The site on this bacterial DUF1573 domain-containing protein poses a mixed chemical problem. Glutamates sit among hydrophobic side chains on a surface of strands and loops, so a nanobody must accommodate charge, oily patches and exposed backbone together.

Target: MKIKHCRELIITLISLTFFISCDYGTKKIAKSEISDKEYDFGEISISDSIVHSFFIKNSSTTPLKIYEVASSCGCTTTNFTKTNIGLNEHASIQVVFKPDRKGYIEKSIIVETNTDPPFNVFYLKGIVK

Starting nanobody: QVQLVESGGGLVQAGGSLRLSCAASGNISSKYLMGWYRQTPGSQRELVATIARASYPGAGNTNYVDSVKGRFTISGDNAKNTVYLQMSSLKPEDTAVYYCNLLQLLKGTGLFYDYWGQGTQVTVSS

A model of the two together, with the target as the first chain:
Amino acid sequence: MKIKHCRELIITLISLTFFISCDYGTKKIAKSEISDKEYDFGEISISDSIVHSFFIKNSSTTPLKIYEVASSCGCTTTNFTKTNIGLNEHASIQVVFKPDRKGYIEKSIIVETNTDPPFNVFYLKGIVK
Amino acid sequence: QVQLVESGGGLVQAGGSLRLSCAASGNISSKYLMGWYRQTPGSQRELVATIARASYPGAGNTNYVDSVKGRFTISGDNAKNTVYLQMSSLKPEDTAVYYCNLLQLLKGTGLFYDYWGQGTQVTVSS
Repeated sequence: MKIKHCRELIITLISLTFFISCDYGTKKIAKSEISDKEYDFGEISISDSIVHSFFIKNSSTTPLKIYEVASSCGCTTTNFTKTNIGLNEHASIQVVFKPDRKGYIEKSIIVETNTDPPFNVFYLKGIVK
Repeated sequence: QVQLVESGGGLVQAGGSLRLSCAASGNISSKYLMGWYRQTPGSQRELVATIARASYPGAGNTNYVDSVKGRFTISGDNAKNTVYLQMSSLKPEDTAVYYCNLLQLLKGTGLFYDYWGQGTQVTVSS
């Protein structure tokens, strides 16, 4: 195990007044807080569209990144924060929904991040008349 | 096309254990969420546990509903595209049909697809 090499090297370098880091670049997991995973757009007509943004707050000192956003259909398009965000900053997922049918609608948007859990599901709900 | 095959359900006395398995076959992506939901008659399906395969290795790729934490353990075998639910300290309220679910992201498409098994009955007697 490479920890043994680091321990041996540290002992030698302490005799020579040096320090060497033994961190092998383990990926760090950010922590998130998400206040709202659902948006109910109420009633709209088939000719309307919905624009709504969901947010993910980084509650950790590890930079948080959105890796991918996927939706249940092509009737929903997304734009999201591409950069790493820092402690207490927000990443956004903007969702544009253009109805393709009437009736009750529930669309899922899945967001992948370097968090635990790595996949979070958001919902856009409502009635199209 | 993806198919999910569930096994391991049955009748067990309270305090007992069961192990569910779900094998996924077909074109399985490298990014997915897989796991178990349960349903009693007249109720909506409830999340039980999930395990994720994502872009980076992470310590906590599992998620559990609060009522099963400490009693149920989800695990996976990526080589077999199979997940397991080890259920311990079973209670009568765990009685339900347990459904395997696979939700996979098709890289570069912006789309995901959702697949369900046919369900396996778990019955916990007092």

Every structure and binding effect described here is computed, and none is measured. Numbering runs sequentially along each chain and follows no antibody scheme. Each candidate alters the nanobody that is the running best, initially the starting design.

## Candidate 1

Q: Binder L33 in CDR1 rests on target F119, and L103 in CDR3 on target I110. Is the L33→G + L103→V variant predicted to bind more weakly or more strongly?

A: Far more weakly, by prediction, so the start stands. No reliable pose emerges. Shortening both leucines probably strips cover from the target's hydrophobic patch.

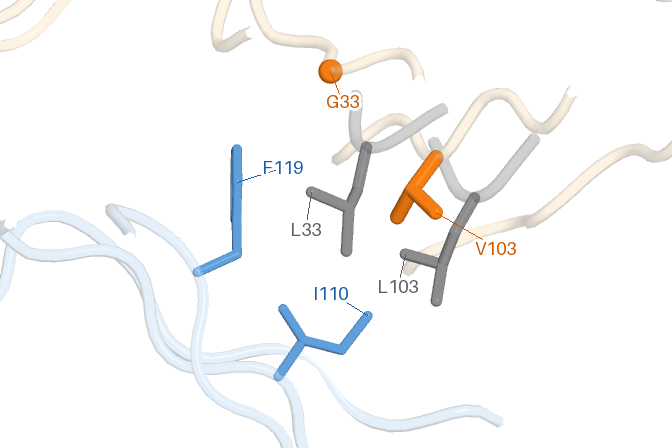
L33→G + L103→V beside target I110 and F119, with old side chains gray, new ones orange and target residues blue. Here and below, any dashes link polar atoms that lie close in one sampled model; the discussion ignores those that don't recur across predictions.

## Candidate 2

Q: Binder Y56 in CDR2 lies against target K27, I29, Y67, T113 and N114 and hydrogen-bonds to target backbone. In CDR3, K107 grazes target E68 and G110 makes a backbone hydrogen bond with target S71. What is the effect of Y56→W + K107→Y + G110→Y?

A: Predicted binding suffers badly, and the start stays. The complex cannot be modelled confidently. Three larger side chains may crowd the site, and tryptophan lacks tyrosine's hydroxyl.

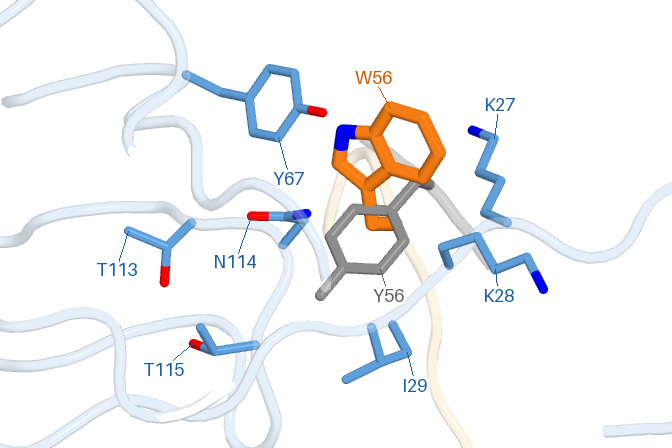
Y56→W near target K27, I29, Y67 and N114.

## Candidate 3

Q: Binder K31 in CDR1 forms salt bridges with target E68 and E112, while L111 in CDR3 touches target C73. Does K31→P + L111→F cost anything?

A: Modelled binding roughly holds, and the start is kept. Proline meets target E112 and F119, phenylalanine covers target C73 and G74, and binder G108 gains a backbone hydrogen bond to target E68. These may offset the lost salt bridges and some lost packing nearby.

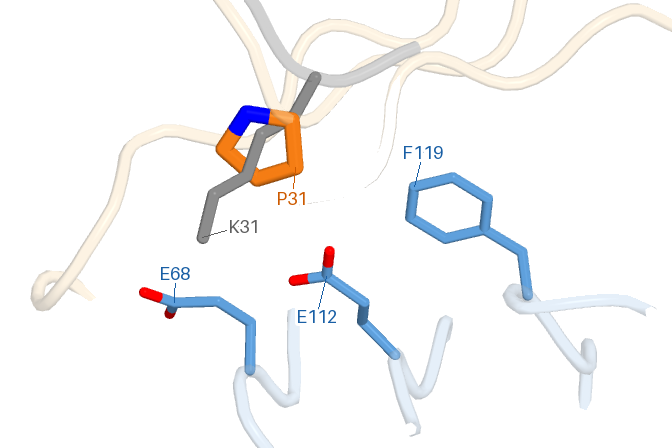
K31→P beside target E68, E112 and F119.

## Candidate 4

Q: Binder Y56 has its broad set of contacts, neighbouring G58 skims target I29, and L111 touches target C73. Is predicted binding lost with Y56→L + G58→P + L111→N?

A: Yes, predicted binding declines, so the start remains. Leucine keeps only target I29 and N114, proline finds no lasting contact, and asparagine only brushes the region around target C73. Lost packing and tyrosine's missing hydrogen bonds are plausible causes.

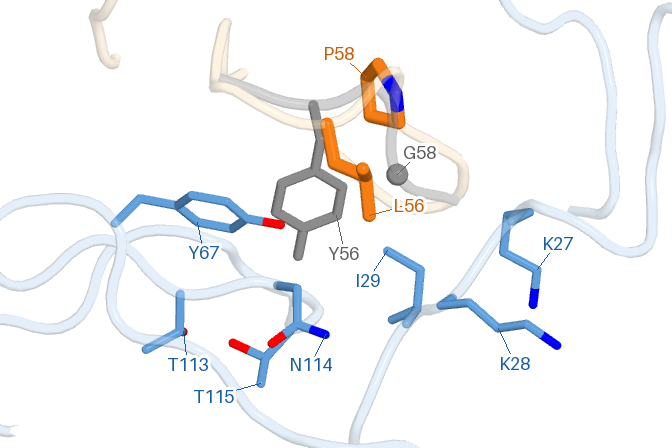
Y56→L + G58→P near target K27, I29, Y67 and N114.

## Candidate 5

Q: In CDR3, binder L105 sits on target E68, A70 and F119. F112 covers target A70, S71, S72, S108 and I110 and pairs its backbone with that S71. Is L105→M + F112→Y favourable or unfavourable?

A: Unfavourable in the model, leaving the start in place. Both residues keep their partners and methionine adds target V69, so the contacts do not explain the decline.

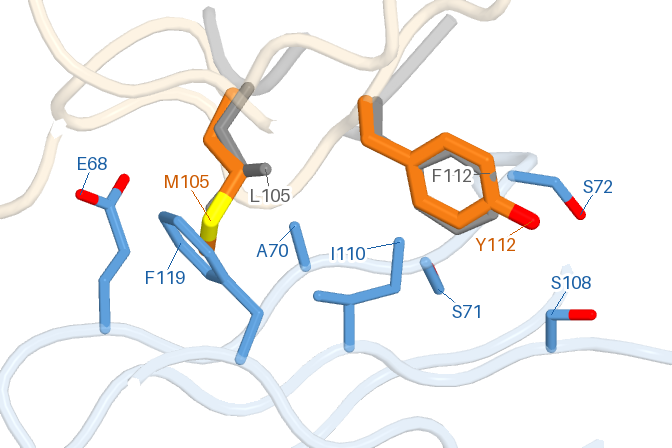
L105→M + F112→Y near target E68, A70, S71, I110 and F119.

## Candidate 6

Q: Binder Y56 spans target K27, I29, Y67 and their neighbours, and L105 reaches from target E68 to F119. Would Y56→A + L105→H weaken or strengthen modelled binding?

A: A large weakening is predicted, and the start is retained. No dependable pose is found. Alanine probably leaves the tyrosine's space empty, while histidine brings polarity to a largely hydrophobic spot.

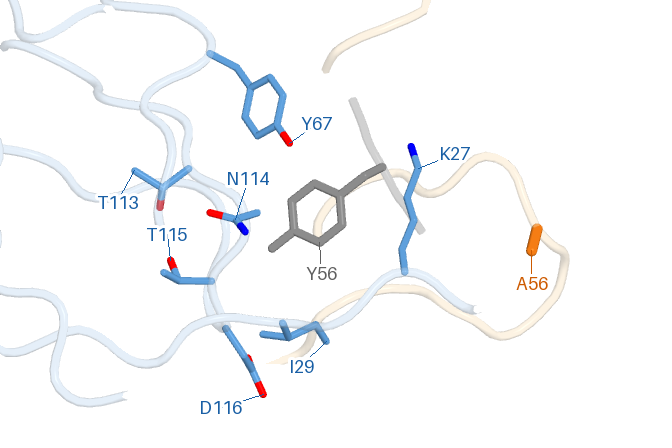
Y56→A, laid onto the earlier design's pose, near target K27, I29, Y67 and N114.

## Candidate 7

Q: In CDR2, binder A54 contacts target E112, P118 and F119, and P57 grazes target K27. Binder L103 rests on target I110. How does A54→S + P57→T + L103→K affect computed binding?

A: Favourably: predicted binding improves, and this becomes the running best. The pose shifts, with serine on target P118 and F119, threonine on target I29, and lysine across target I110 and V121. Binder L33 and N61 also gain packing. Lysine's long carbon chain may suit the hydrophobic strand while its charge stays exposed, but no substitution can be credited alone.

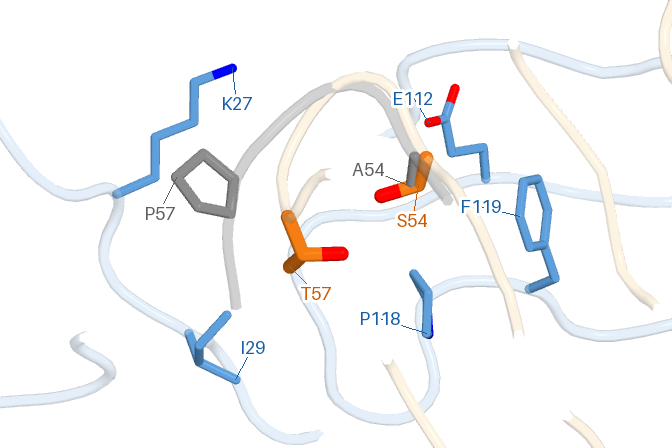
A54→S + P57→T near target K27, I29, E112, P118 and F119.

## Candidate 8

Q: Binder M34 in CDR1 has no lasting target contact, and K107 only skims target E68. Is there a price for M34→V + K107→P?

A: No, computed binding rises, and both are carried forward. Neither gains a contact, and binder S55 loses a backbone hydrogen bond to target K27, so the contacts offer no explanation. Proline might stiffen CDR3 in a useful shape.

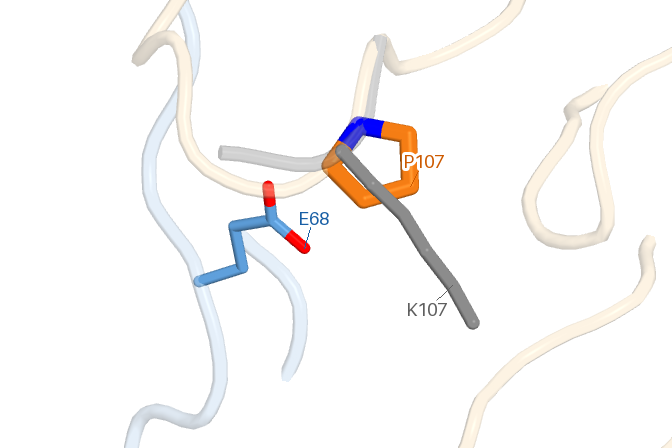
K107→P beside target E68.

## Candidate 9

Q: Binder A52 in CDR2 touches target F119, T57 now just brushes target K27 and P118, and F112 lies over target A70 and its neighbours. Are we expected to lose binding with A52→E + T57→L + F112→Y?

A: Yes, by prediction, so candidate 8 stays. Glutamate meets target P118 and F119, leucine meets target I29 and P118, and tyrosine keeps phenylalanine's partners. Binder K103 loses target V121. Placing a charge against hydrophobic rings may be costly, though F112→Y has now accompanied a decline twice.

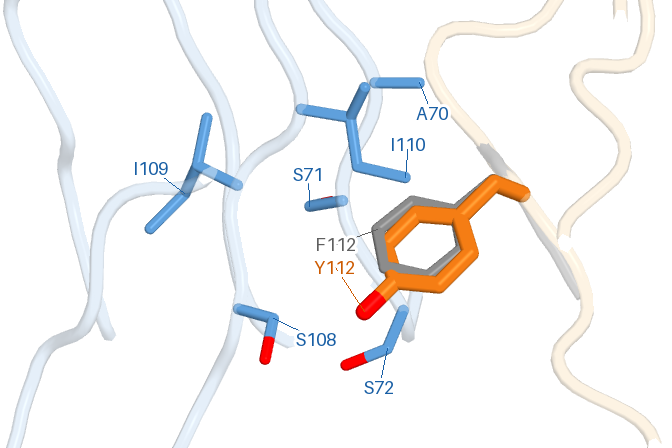
F112→Y near target A70, S71, S72, S108 and I110.

## Candidate 10

Q: Binder S54 sits on target E112, P118 and F119. Y56 lies on target K27, I29, Y67 and N114, with hydrogen bonds to target backbone, and P107 grazes target E68. Does S54→Y + Y56→R + P107→F help or hurt?

A: It hurts predicted binding greatly, and candidate 8 stands. Arginine forms salt bridges with target E68 and E112 but leaves I29 and N114, while both new rings make only glancing contact. Binder S55 loses its hydrogen bonds to target E112. The salt bridges, and new hydrogen bonds from the framework, apparently cannot repay the disruption of CDR2.

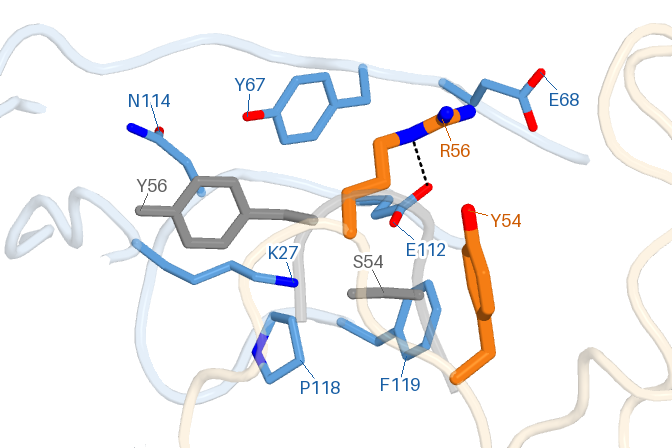
S54→Y + Y56→R near target Y67, E68, E112 and F119.

## Candidate 11

Q: Binder Y32 in CDR1 skims target F119, S54 nestles by target E112, P118 and F119, and K103 spans target I110 and V121. Is the Y32→L + S54→K + K103→R variant expected to bind more loosely or more tightly?

A: More loosely, the model predicts, so candidate 8 is kept. Leucine still only skims, lysine has no stable contact, and arginine trades target V121 for a hydrogen bond to target Y123. Binder S55 again loses its bonds to target E112, suggesting that a large residue at binder position 54 displaces it.

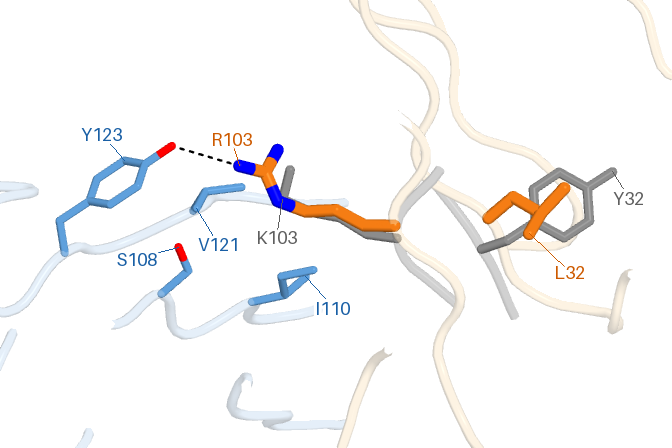
Y32→L + K103→R near target S108, I110, V121 and Y123.

## Candidate 12

Q: Binder K31 pairs with target E68 and E112, T57 brushes target K27 and P118, and L105 covers target E68, A70, I110 and F119. What does K31→R + T57→V + L105→F do?

A: Modelled binding suffers, and candidate 8 remains. Arginine keeps both salt bridges, phenylalanine keeps leucine's partners, and valine packs against target I29, N114 and P118. Binder S55 loses its side-chain bond to target E112 as S54 gains one. These exchanges give no clear cause.

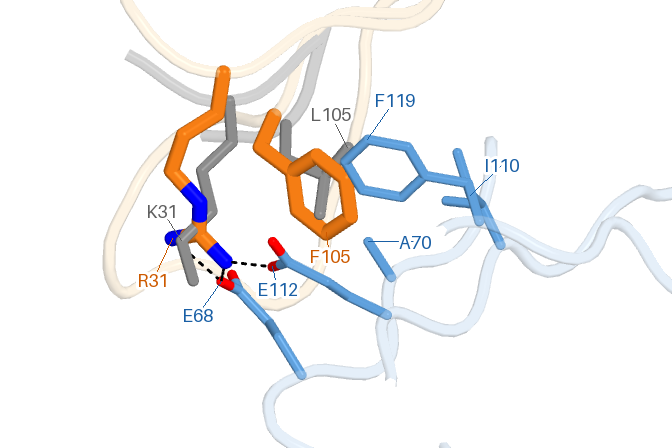
K31→R + L105→F near target E68, A70, I110, E112 and F119.

## Candidate 13

Q: Binder F112 covers target A70, S71, S72, S108 and I110, while the adjacent Y113 and D114 make no regular target contact. Does F112→S + Y113→E + D114→E cost any modelled binding?

A: No, a gain is predicted, making this the running best. Serine packs only against target A70, but keeps the backbone pairing with target S71 and adds a side-chain hydrogen bond to that backbone. Framework N63 gains a bond to target D116. A small hydroxyl may suit this exposed backbone better than a ring, although the two glutamates could contribute without touching the target.

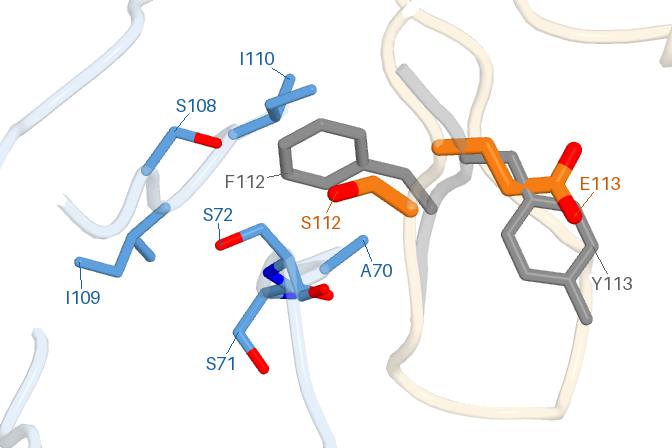
F112→S + Y113→E near target A70, S71, S72 and I110.

## Candidate 14

Q: Binder L106 in CDR3 grazes target E68, and S112 touches target A70 and hydrogen-bonds to target S71. Is any predicted binding given up with L106→A + S112→T?

A: Yes, computed binding falls, so candidate 13 stays. Threonine keeps the hydrogen bonds and adds packing on target S71 and I110. Alanine loses touch with the target, and binder G108 loses its backbone bond to target E68, which may reflect a less well supported loop.

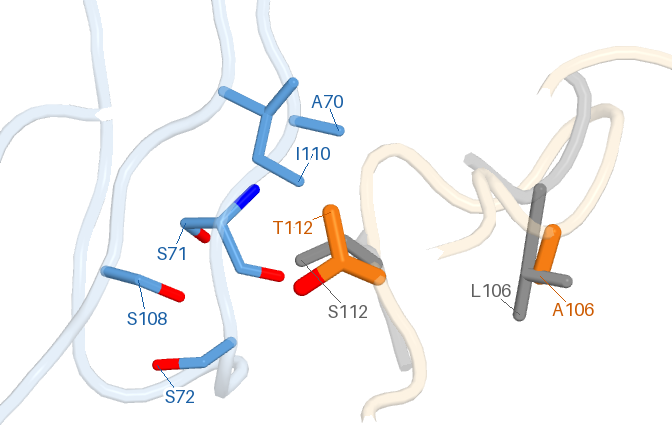
L106→A + S112→T near target A70, S71 and I110.

## Candidate 15

Q: Binder S55 in CDR2 bonds to target E112 through both backbone and side chain, L111 touches target C73, and S112 bonds to target S71. Is S55→D + L111→Q + S112→A beneficial or harmful?

A: Harmful, by prediction, and candidate 13 is retained. Aspartate leaves target E112, probably repelled by its like charge, and bonds through its backbone to target K27. Glutamine only skims target C73 and its neighbours, alanine keeps the backbone pairing without the hydroxyl's bond, and binder Y56 loses target K28 and I29.

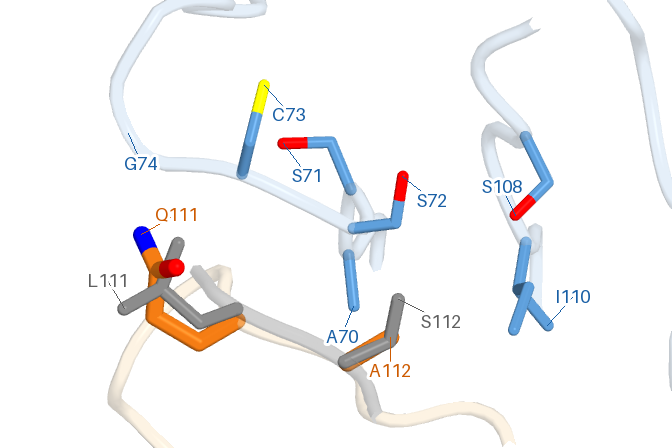
L111→Q + S112→A near target A70, S71, C73 and G74.

## Candidate 16

Q: Binder K31 pairs with target E68 and E112, L105 lies across target A70, I110 and F119, and G110 bonds to target S71. Would computed binding be weaker or stronger with K31→T + L105→N + G110→V?

A: Much weaker, the model suggests, so candidate 13 stands. No trustworthy pose appears. Asparagine probably suits the hydrophobic patch poorly, threonine cannot form salt bridges, and valine may disfavour a backbone shape that glycine allows.

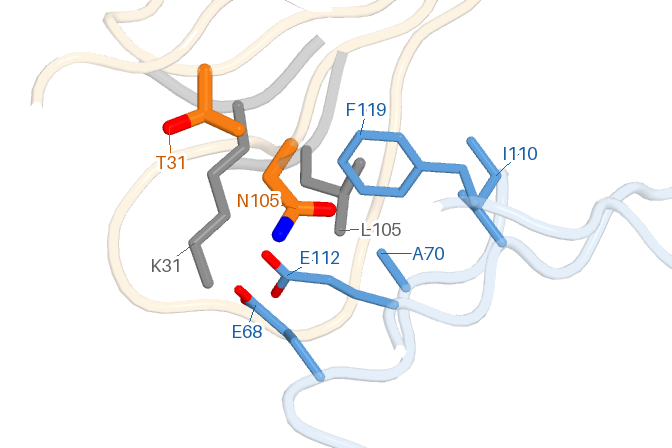
K31→T + L105→N, laid onto the earlier design's pose, near target E68, I110, E112 and F119.

## Candidate 17

Q: Binder K31 bridges target E68 and E112, and Y56 contacts target K27, K28, I29, Y67 and N114, hydrogen-bonding to the first two. What effect does K31→H + Y56→M have?

A: Predicted binding drops sharply, and candidate 13 is kept. Histidine only grazes target E112 and F119, while methionine retains just target Y67 and N114. Since candidate 3 tolerates losing the salt bridges, the missing tyrosine is the likelier cause.

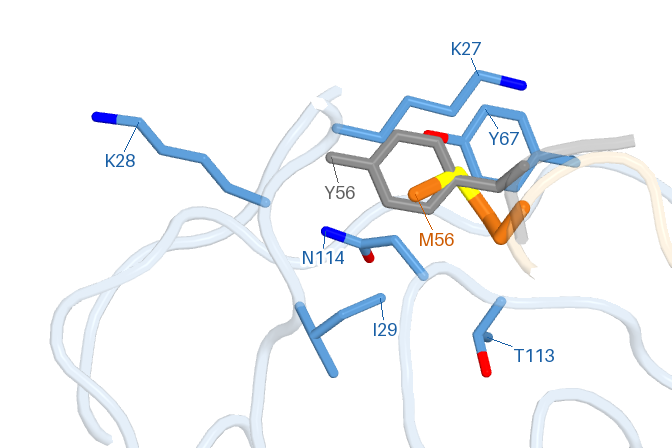
Y56→M near target K27, K28, I29, Y67 and N114.

## What this target wants

The overall best is candidate 13, with a confidently modelled interface and far better predicted binding than the start. It carries M34→V + A54→S + P57→T + L103→K + K107→P + F112→S + Y113→E + D114→E.

Final nanobody: QVQLVESGGGLVQAGGSLRLSCAASGNISSKYLVGWYRQTPGSQRELVATIARSSYTGAGNTNYVDSVKGRFTISGDNAKNTVYLQMSSLKPEDTAVYYCNLKQLLPGTGLSEEYWGQGTQVTVSS

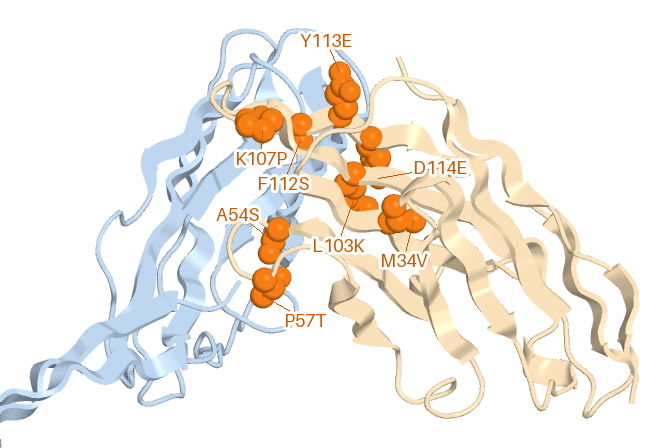
The final complex, with the target pale blue, the binder pale orange and side chains that differ from the start as orange spheres.

Substitutions always come in groups here, so preferences at single positions are inferences. In CDR2, the predictions favour tyrosine at 56, filling the space among target K27, K28, I29, Y67 and N114; every candidate replacing it does worse. They also favour a small residue at 54 and serine at 55 to hydrogen-bond with target E112.

Over target A70, I110, F119 and V121, the predictions favour nonpolar carbon, supplied by binder L33, A52, L105 and the stem of K103. Binder K31 complements target E68 and E112, though proline is tolerated alongside L111→F. At target S71 and C73, the favoured arrangement is glycine at binder position 110, a hydrophobic residue at 111 and serine at 112, which preserves backbone pairing.

The predictions discourage bulk at binder positions 54 and 110, acidic residues at 52 and 55, and polar residues at 105 and 111. Extra contacts alone do not ensure better predicted binding.